# A nanobody against a thioredoxin-like protein

The surface this nanobody covered was largely hydrophobic: one face of a helix, a loop rich in cysteine and glycine, and a stretch near the C-terminus. It belonged to a thioredoxin-like fold domain-containing protein from Bacillota.

Target sequence: MNIKILGSQCAVSNYYQETVEKIAQSLNLTYTIEKIEDDEQLRRYAVYIGCLIGYCPGCNYVPRDSSADKYTPALVINGELKLHSCFPSDEIFIKLLSEYL

Starting nanobody: QVQLQESGGGLVQPGGSLTLSCAASGYTESILFMGWFRQAPGKENEGVAAIINANGSATYADSVKGRFTISRDNAKDTVYLRMNSLKPEDTAIYYCASILKSLTYEPSPSYWGQGTQVTVSS

Co-folded model of the target and the binder:
């Protein structure tokens, strides 16, 4: 399975990627993973740079479009957008990734 | 629900130090991160430092790197902001904030303290 993490260069986005990878490994999934931070590539999924709290320390990204309905962090599996605009609990990640066993 | 209680603000001379504390209570097991934000008079709210609860990873605003250190005491659900080499431009109300991991597919609410004043004056 191909996993793409749509995010920014921030600790929350890095931890999101770490969490997904940890859970995929614990499920013994065969996967590739990459993080997508480029605005043009994010827009191909109709996702925009966002922040769960608005102003993250050390992050130079500000929410760019208040009319956008989908923003980072987001999860793409095999080219399909599965999650956006949230950082869910481990239970939600396990439930979602278990569909690919 | 999470409740946040800040302490440690005060008046200090330039070059001085302060340590802020933020104690969390309530549904603390789901906290994704805790952080410090500040608002100076006539300026917008800005992020100062944040720490990821699960792994202790910390981030800082460029303006405070090398001077401020965020740390967390997991046993007490408390974060600290050690502020060294304080400058007049660090004068602000400092707010503690937390974000929880979502139990649904919706964004989690954020929780904020009432703020603590830090004044750096010669």
């Amino acid at each position: 399975m191909n996993i793409k993490i749509l995010g920014s260069q921030c600790a929350v986005s890095n931890y999101y990627q770490e969490t997904v990878e940890k859970i995929a490994q614990s499920l013994n999934l065969t996967y590739t993973i990459e993080k997508i931070e480029d605005d043009e590539q994010l827009r191909r999924y109709a996702v925009y740079i966002g922040c769960l709290i608005g102003y993250c320390p050390g992050c130079n990204y500000v929410p760019r479009d208040s009319s956008a309905d989908k923003y980072t962090p987001a999860l793409v599996i095999n080219g399909e957008l599965k999650l956006h605009s949230c950082f869910p609990s481990d239970e939600i990640f396990i439930k979602l990734l278990s569909e690919y066993l | 629900q999470v409740q946040l209680q800040e302490s440690g603000g005060g008046l200090v001379q330039p070059g001085g130090s302060l340590t802020l504390s933020c104690a969390a209570s309530g549904y603390t097991e789901s906290i994704l991160f805790m952080g410090w934000f500040r608002q100076a008079p006539g300026k917008e709210n800005e992020g100062v430092a944040a720490i990821i609860n699960a792994n202790g990873s910390a981030t800082y605003a460029d303006s405070v790197k090398g001077r401020f250190t965020i740390s967390r005491d997991n046993a007490k659900d408390t974060v600290y902001l050690r502020m060294n080499s304080l400058k007049p431009e660090d004068t602000a109300i400092y707010y503690c904030a937390s974000i929880l991991k979502s139990l649904t597919y919706e964004p989690s609410p954020s929780y904020w303290g009432q703020g603590t004043q830090v004044t750096v004056s010669s």

Numbering runs sequentially along each chain, with no antibody scheme. At the start, the binder's CDR2 lay against target A11, V12 and Y15, its CDR1 and framework reached target I53, and its CDR3 ran along target F87 and S89. Every structure and outcome here was computed, and nothing was measured in a lab. Each trial mutated the current lead and was compared with it.

## The CDR3 tip and the CDR2 patch

Trial 1 paired S to I at position 102 with Y to N at position 105, both in CDR3, and predicted affinity fell. The isoleucine kept serine's backbone hydrogen bonds to target F87 and S89 and added contact with C86 and P88. The asparagine still touched target L83 but no longer reached I92. Either mutation could have been responsible.

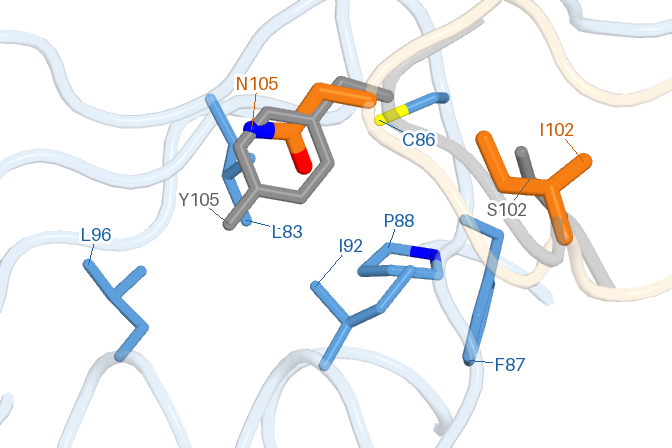
S to I at position 102 and Y to N at position 105 near target L83, F87, P88 and I92, with old side chains gray, new ones orange and target residues blue. Throughout, dashed lines are the polar contacts of just the one model drawn; only those that persist from model to model count as bonds in the text.

Trial 2 made S to I at position 102 alone, which was expected to hurt. The backbone bond to target S89 survived, while the one to F87 disappeared. Isoleucine branches close to the main chain and may have been an awkward fit where the two backbones met.

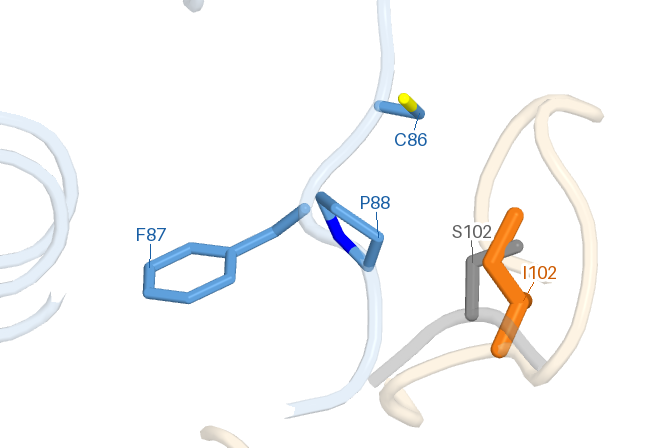
S to I at position 102, with target C86, F87 and P88.

In trial 3, I to L at position 52 and T to V at position 59 left predicted affinity about level. Within CDR2, the leucine held target A11 and Y15 but let go of V12, and the valine traded target A11 for P57. These conservative swaps rearranged contacts without a net gain, so the starting design remained the current lead.

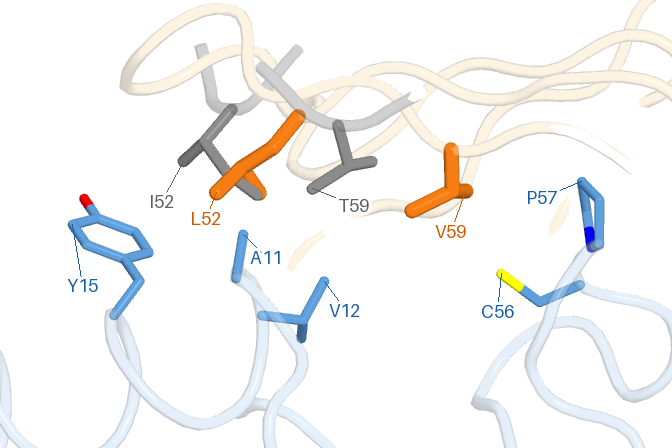
I to L at position 52 and T to V at position 59, with target A11, V12, Y15 and P57.

## CDR3 between the target's L52 and P88

Trial 4 changed P to R at position 107, and predicted affinity rose. The proline had only grazed target Y71, S85 and C86, whereas the arginine formed a backbone hydrogen bond with target L52. The binder also settled differently: its K101 and L103 met target P88, its Y105 left L83 and I92, and its S102 lost the bond to S89. Proline restricts the backbone and lacks an amide hydrogen, so removing it may have mattered more than adding a charge. This design became the current lead.

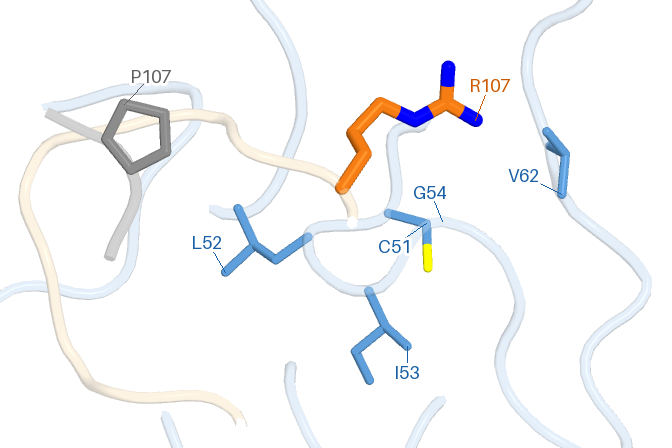
P to R at position 107 near target C51, L52, I53 and G54, with the old binder overlaid on the new pose.

With L to Y at position 103, trial 5 sent predicted affinity sharply down. The leucine had rested against target P88, and the tyrosine touched both P88 and I92. The extra contact did not explain the loss, though a rigid ring may have suited this nonpolar spot poorly.

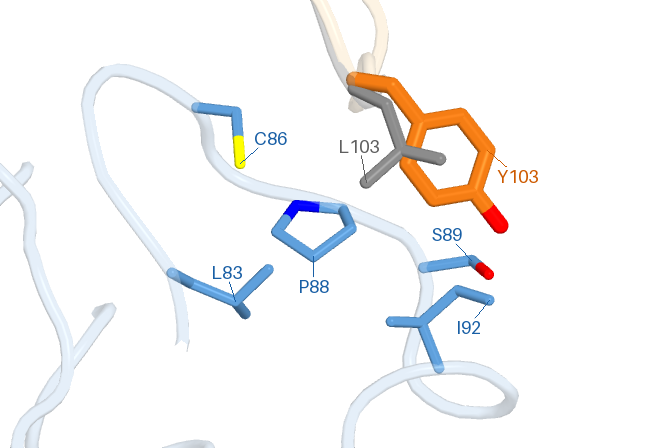
L to Y at position 103, with target L83, P88 and I92.

Trial 6, I to K at position 99, was expected to help. The isoleucine had touched only target I53. The lysine kept that contact, lay along target L52 and hydrogen bonded to its backbone, while binder L103 gained target I92 and binder P109 gained I53. Lysine's hydrocarbon stem and polar tip plausibly suited a loop offering both greasy side chains and an accessible backbone. The mutation joined R107 in the current lead.

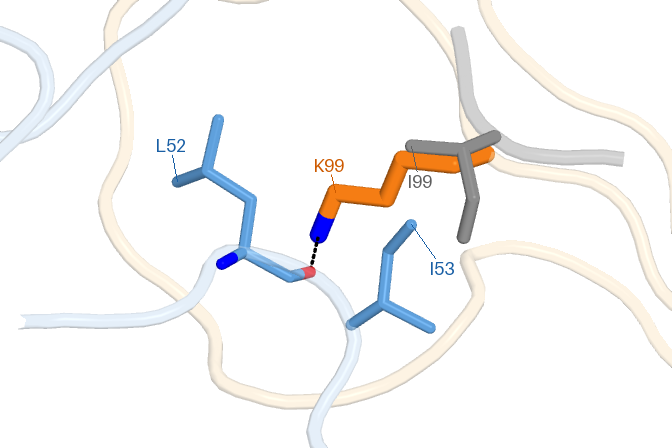
I to K at position 99, with target L52 and I53.

Trial 7 tried S to N at position 108, with little effect on predicted affinity. The serine's backbone hydrogen bonds to target L52 and I53 gave way to a faint touch. Contacts gained elsewhere, including one between binder K101 and target Y15, may have compensated.

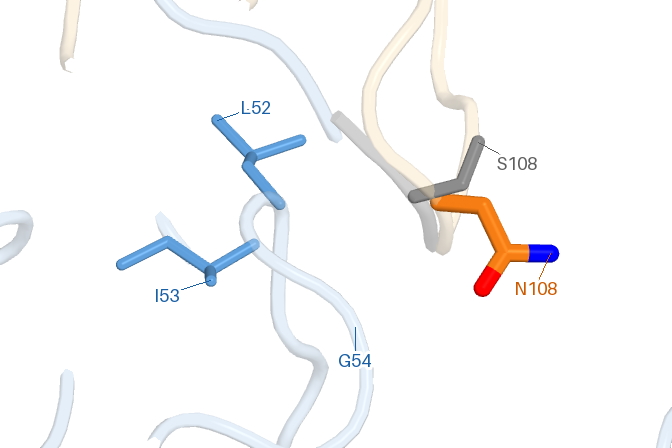
S to N at position 108, with target L52, I53 and G54.

Predicted affinity fell in trial 8, which changed L to F at position 103. Both side chains contacted target P88 and I92, though binder P109 lost target I53. Phenylalanine has no hydroxyl, so tyrosine's earlier setback was probably not just about polarity. Leucine's shape seemed to fit better than either ring.

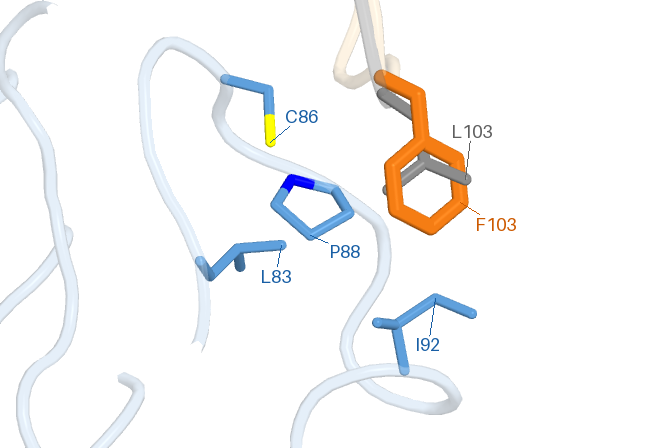
L to F at position 103, with target L83, P88 and I92.

T to A at position 104, in trial 9, was expected neither to help nor to hurt. Both residues merely brushed target S85 and C86, which suggested that the threonine had contributed little.

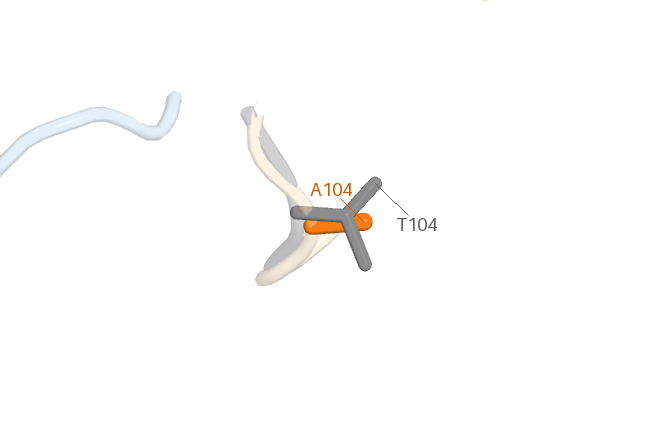
T to A at position 104, with no target residue near enough to show.

## CDR1 and the middle of CDR3

Trial 10 replaced F with A at position 33 in CDR1, and predicted affinity held roughly steady. Alanine still touched target I53, as the ring had. Contacts shifted around it: binder Y60 gained a backbone bond with target P57, while binder N55 lost its bond to target E18. The phenylalanine ring appeared dispensable, and the current lead stayed unchanged.

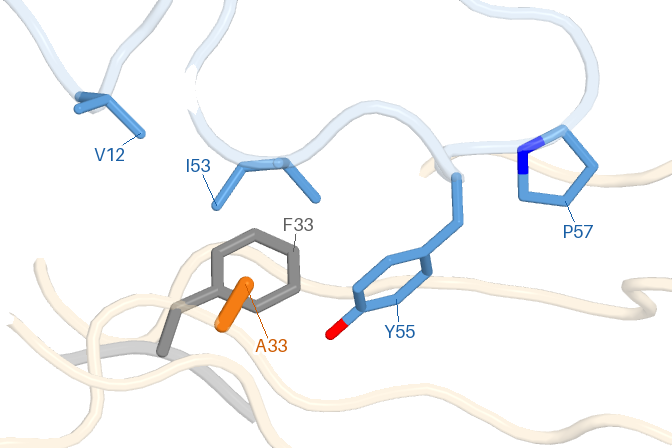
F to A at position 33, with target V12, I53, Y55 and P57.

Trial 11, S to F at position 102, was expected to hurt badly. The backbone bond to target F87 remained, and the ring added contact with target L52 and C86. However, binder K99 lost its bond to target L52, and binder Y105 lost target Y71. Bulk here may have displaced neighboring parts of CDR3.

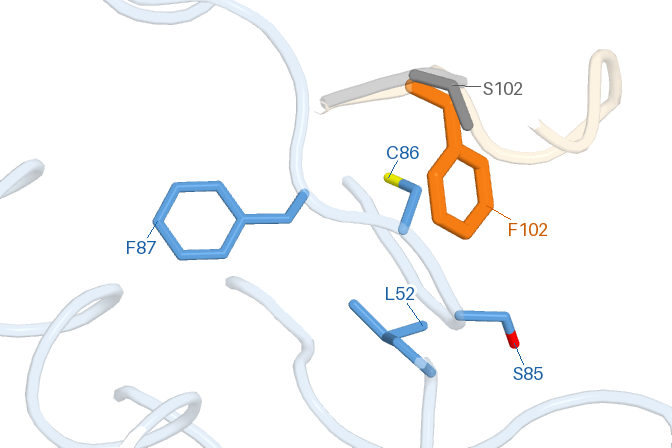
S to F at position 102, with target L52, S85, C86 and F87.

Predicted affinity scarcely moved with trial 12, E to S at position 106. Glutamate and serine both skimmed target C51 and L52, so the negative charge apparently did little at the interface.

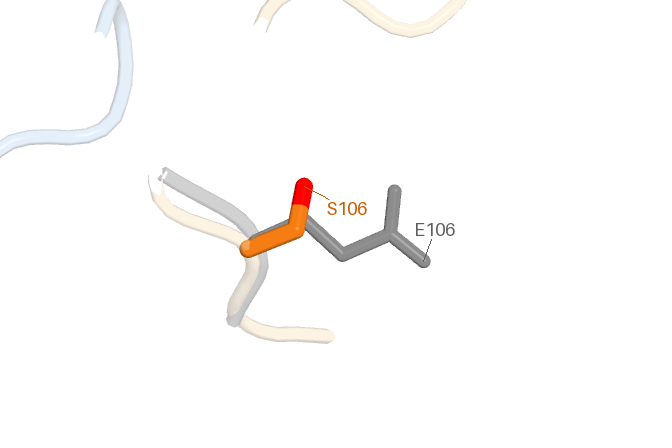
E to S at position 106, with no target residue close enough to draw.

Trial 13 repeated S to I at position 102, now alongside K99 and R107, and predicted affinity fell steeply. The backbone bond to target F87 persisted, but binder S108 lost its bond to target I53. That modest change hardly accounted for the size of the drop. Still, every design with a larger hydrophobic residue at 102 had fared worse, pointing to a preference for something small or polar.

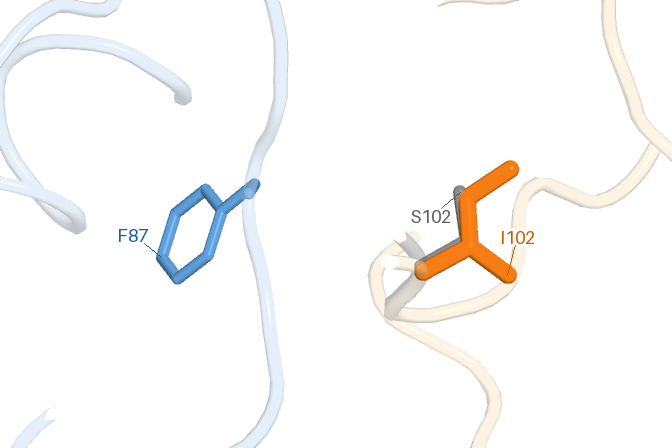
S to I at position 102, with target F87.

Trial 14 introduced T to D at position 104 and made no real difference to predicted affinity. Aspartate stayed at the fringe of target S85 and C86. Like alanine, it was tolerated, probably because this side chain had so little contact with the target.

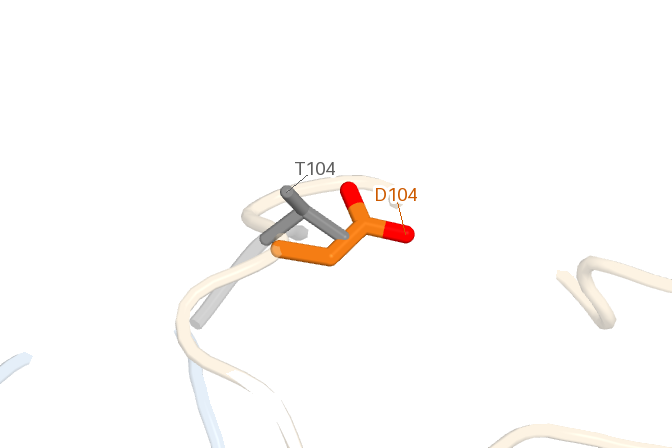
T to D at position 104, with no target residue within drawing range.

In trial 15, S to H at position 108 was likewise expected to be neutral. Histidine gave up the backbone bonds to target L52 and I53, as asparagine had, this time with nothing gained elsewhere. Those bonds seemed less important than they looked.

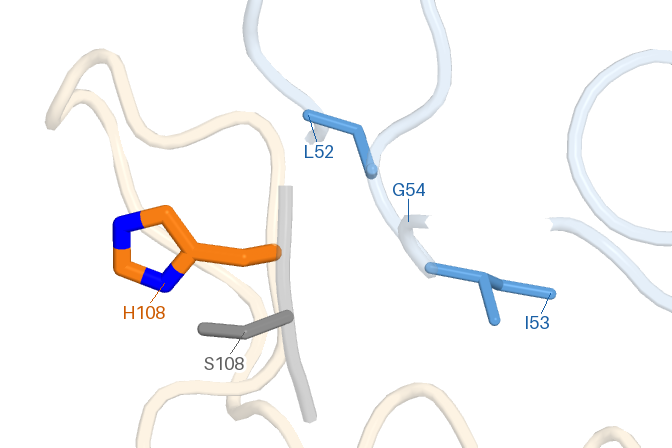
S to H at position 108, with target L52, I53 and G54.

## The start of CDR3 and the neighboring loops

Trial 16 changed K to I at position 101, and predicted affinity fell. The lysine had stretched along target F87, P88 and S89 and formed a salt bridge with D90. The shorter isoleucine touched only S89. Lost charge or lost coverage could each have explained the result.

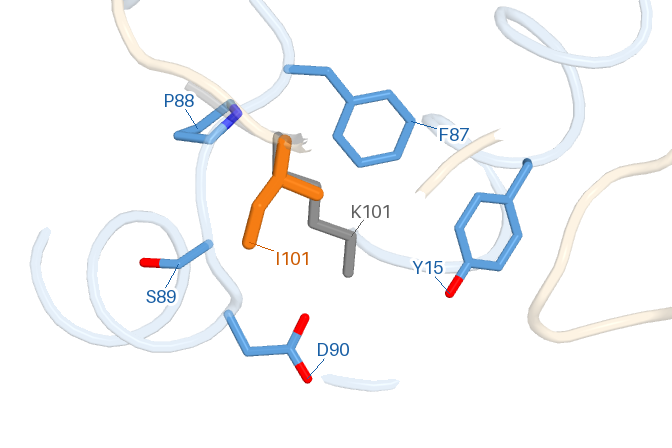
K to I at position 101, with target Y15, F87, P88, S89 and D90.

K to R at position 99, in trial 17, left predicted affinity much as it was. Arginine kept the contact and backbone bond with target L52 but lost I53. Either long hydrogen bond donor seemed able to serve, and lysine stayed in the current lead.

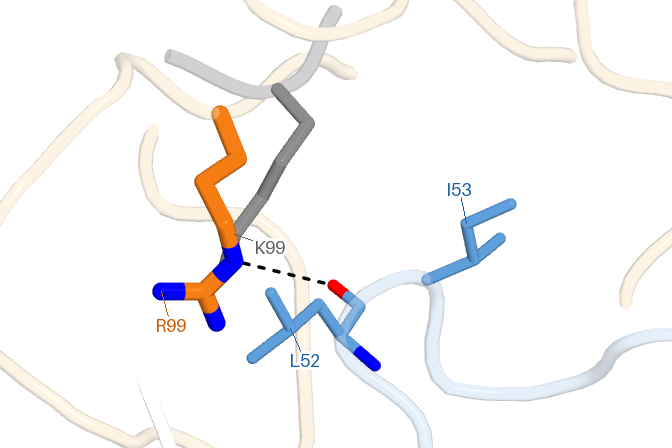
K to R at position 99, with target L52 and I53.

Trial 18 changed K to Y at position 101, and predicted affinity rose. Tyrosine gave up the salt bridge with target D90 but kept F87, P88 and S89, and it both leaned against target Y15 and hydrogen bonded to it. Lysine had reached Y15 in several earlier trials without an overall gain, so the ring's fit between Y15 and F87 probably mattered. In hindsight, isoleucine had more likely suffered from poor coverage than from missing charge. Y101 entered the current lead.

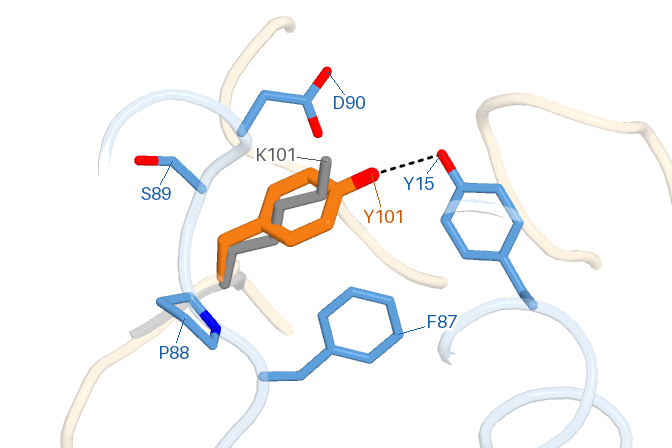
K to Y at position 101, with target Y15, F87, P88, S89 and D90.

Trial 19 combined F to W at position 33 with S to V at position 57, and the pair was expected to help. Tryptophan kept target I53 and extended to C56, while the CDR2 valine, like serine, only grazed target A11. In the framework, binder F37 lost target I53 and binder G47 lost a backbone bond with target Y55. The larger ring may have covered the loop better, but neither mutation was tested alone. Both were carried forward.

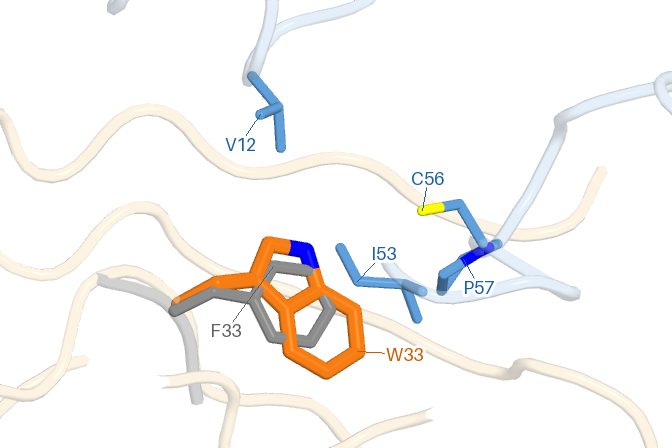
F to W at position 33, with target V12, I53, C56 and P57.

## The interface as a whole

The best design carried W33, V57, K99, Y101 and R107. Its predicted affinity was far above that of the starting nanobody, and its interface was modelled with confidence.

Final nanobody: QVQLQESGGGLVQPGGSLTLSCAASGYTESILWMGWFRQAPGKENEGVAAIINANGVATYADSVKGRFTISRDNAKDTVYLRMNSLKPEDTAIYYCASKLYSLTYERSPSYWGQGTQVTVSS

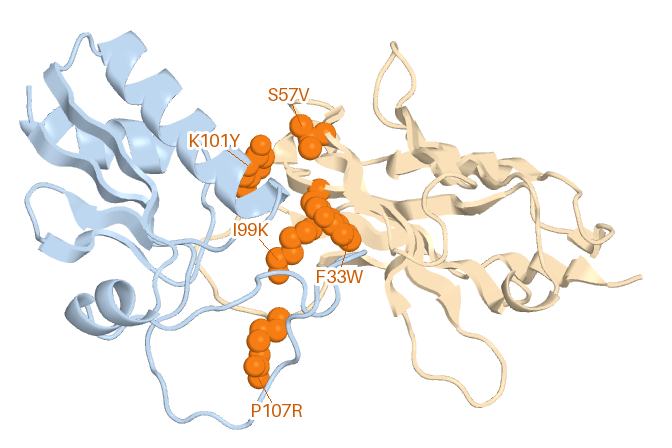
The whole final complex, with the target pale blue, the binder pale orange and side chains that differ from the start shown as orange spheres.

The predictions favored a CDR3 that gripped both of the target's main contact loops. Facing target L52 and I53, they favored a long hydrogen bond donor, lysine or arginine, at binder position 99. Along target F87 to I92, they favored tyrosine at 101, reaching across to Y15, a small serine at 102, bonded backbone to backbone with F87, and leucine at 103. Arginine was preferred to proline at 107, perhaps for backbone freedom, as it ended up against target P63 without its original bond to L52.

Around that core, binder L32, I52 and A54 covered the target's helix, and binder Y105 contacted target C51, L52, Y71 and S85, though none was mutated alone. Tryptophan at 33 was favored in combination with valine at 57. Positions 104, 106 and 108 tolerated the substitutions tried. The predictions argued against bulky hydrophobic residues at 102, aromatic rings at 103 and isoleucine at 101.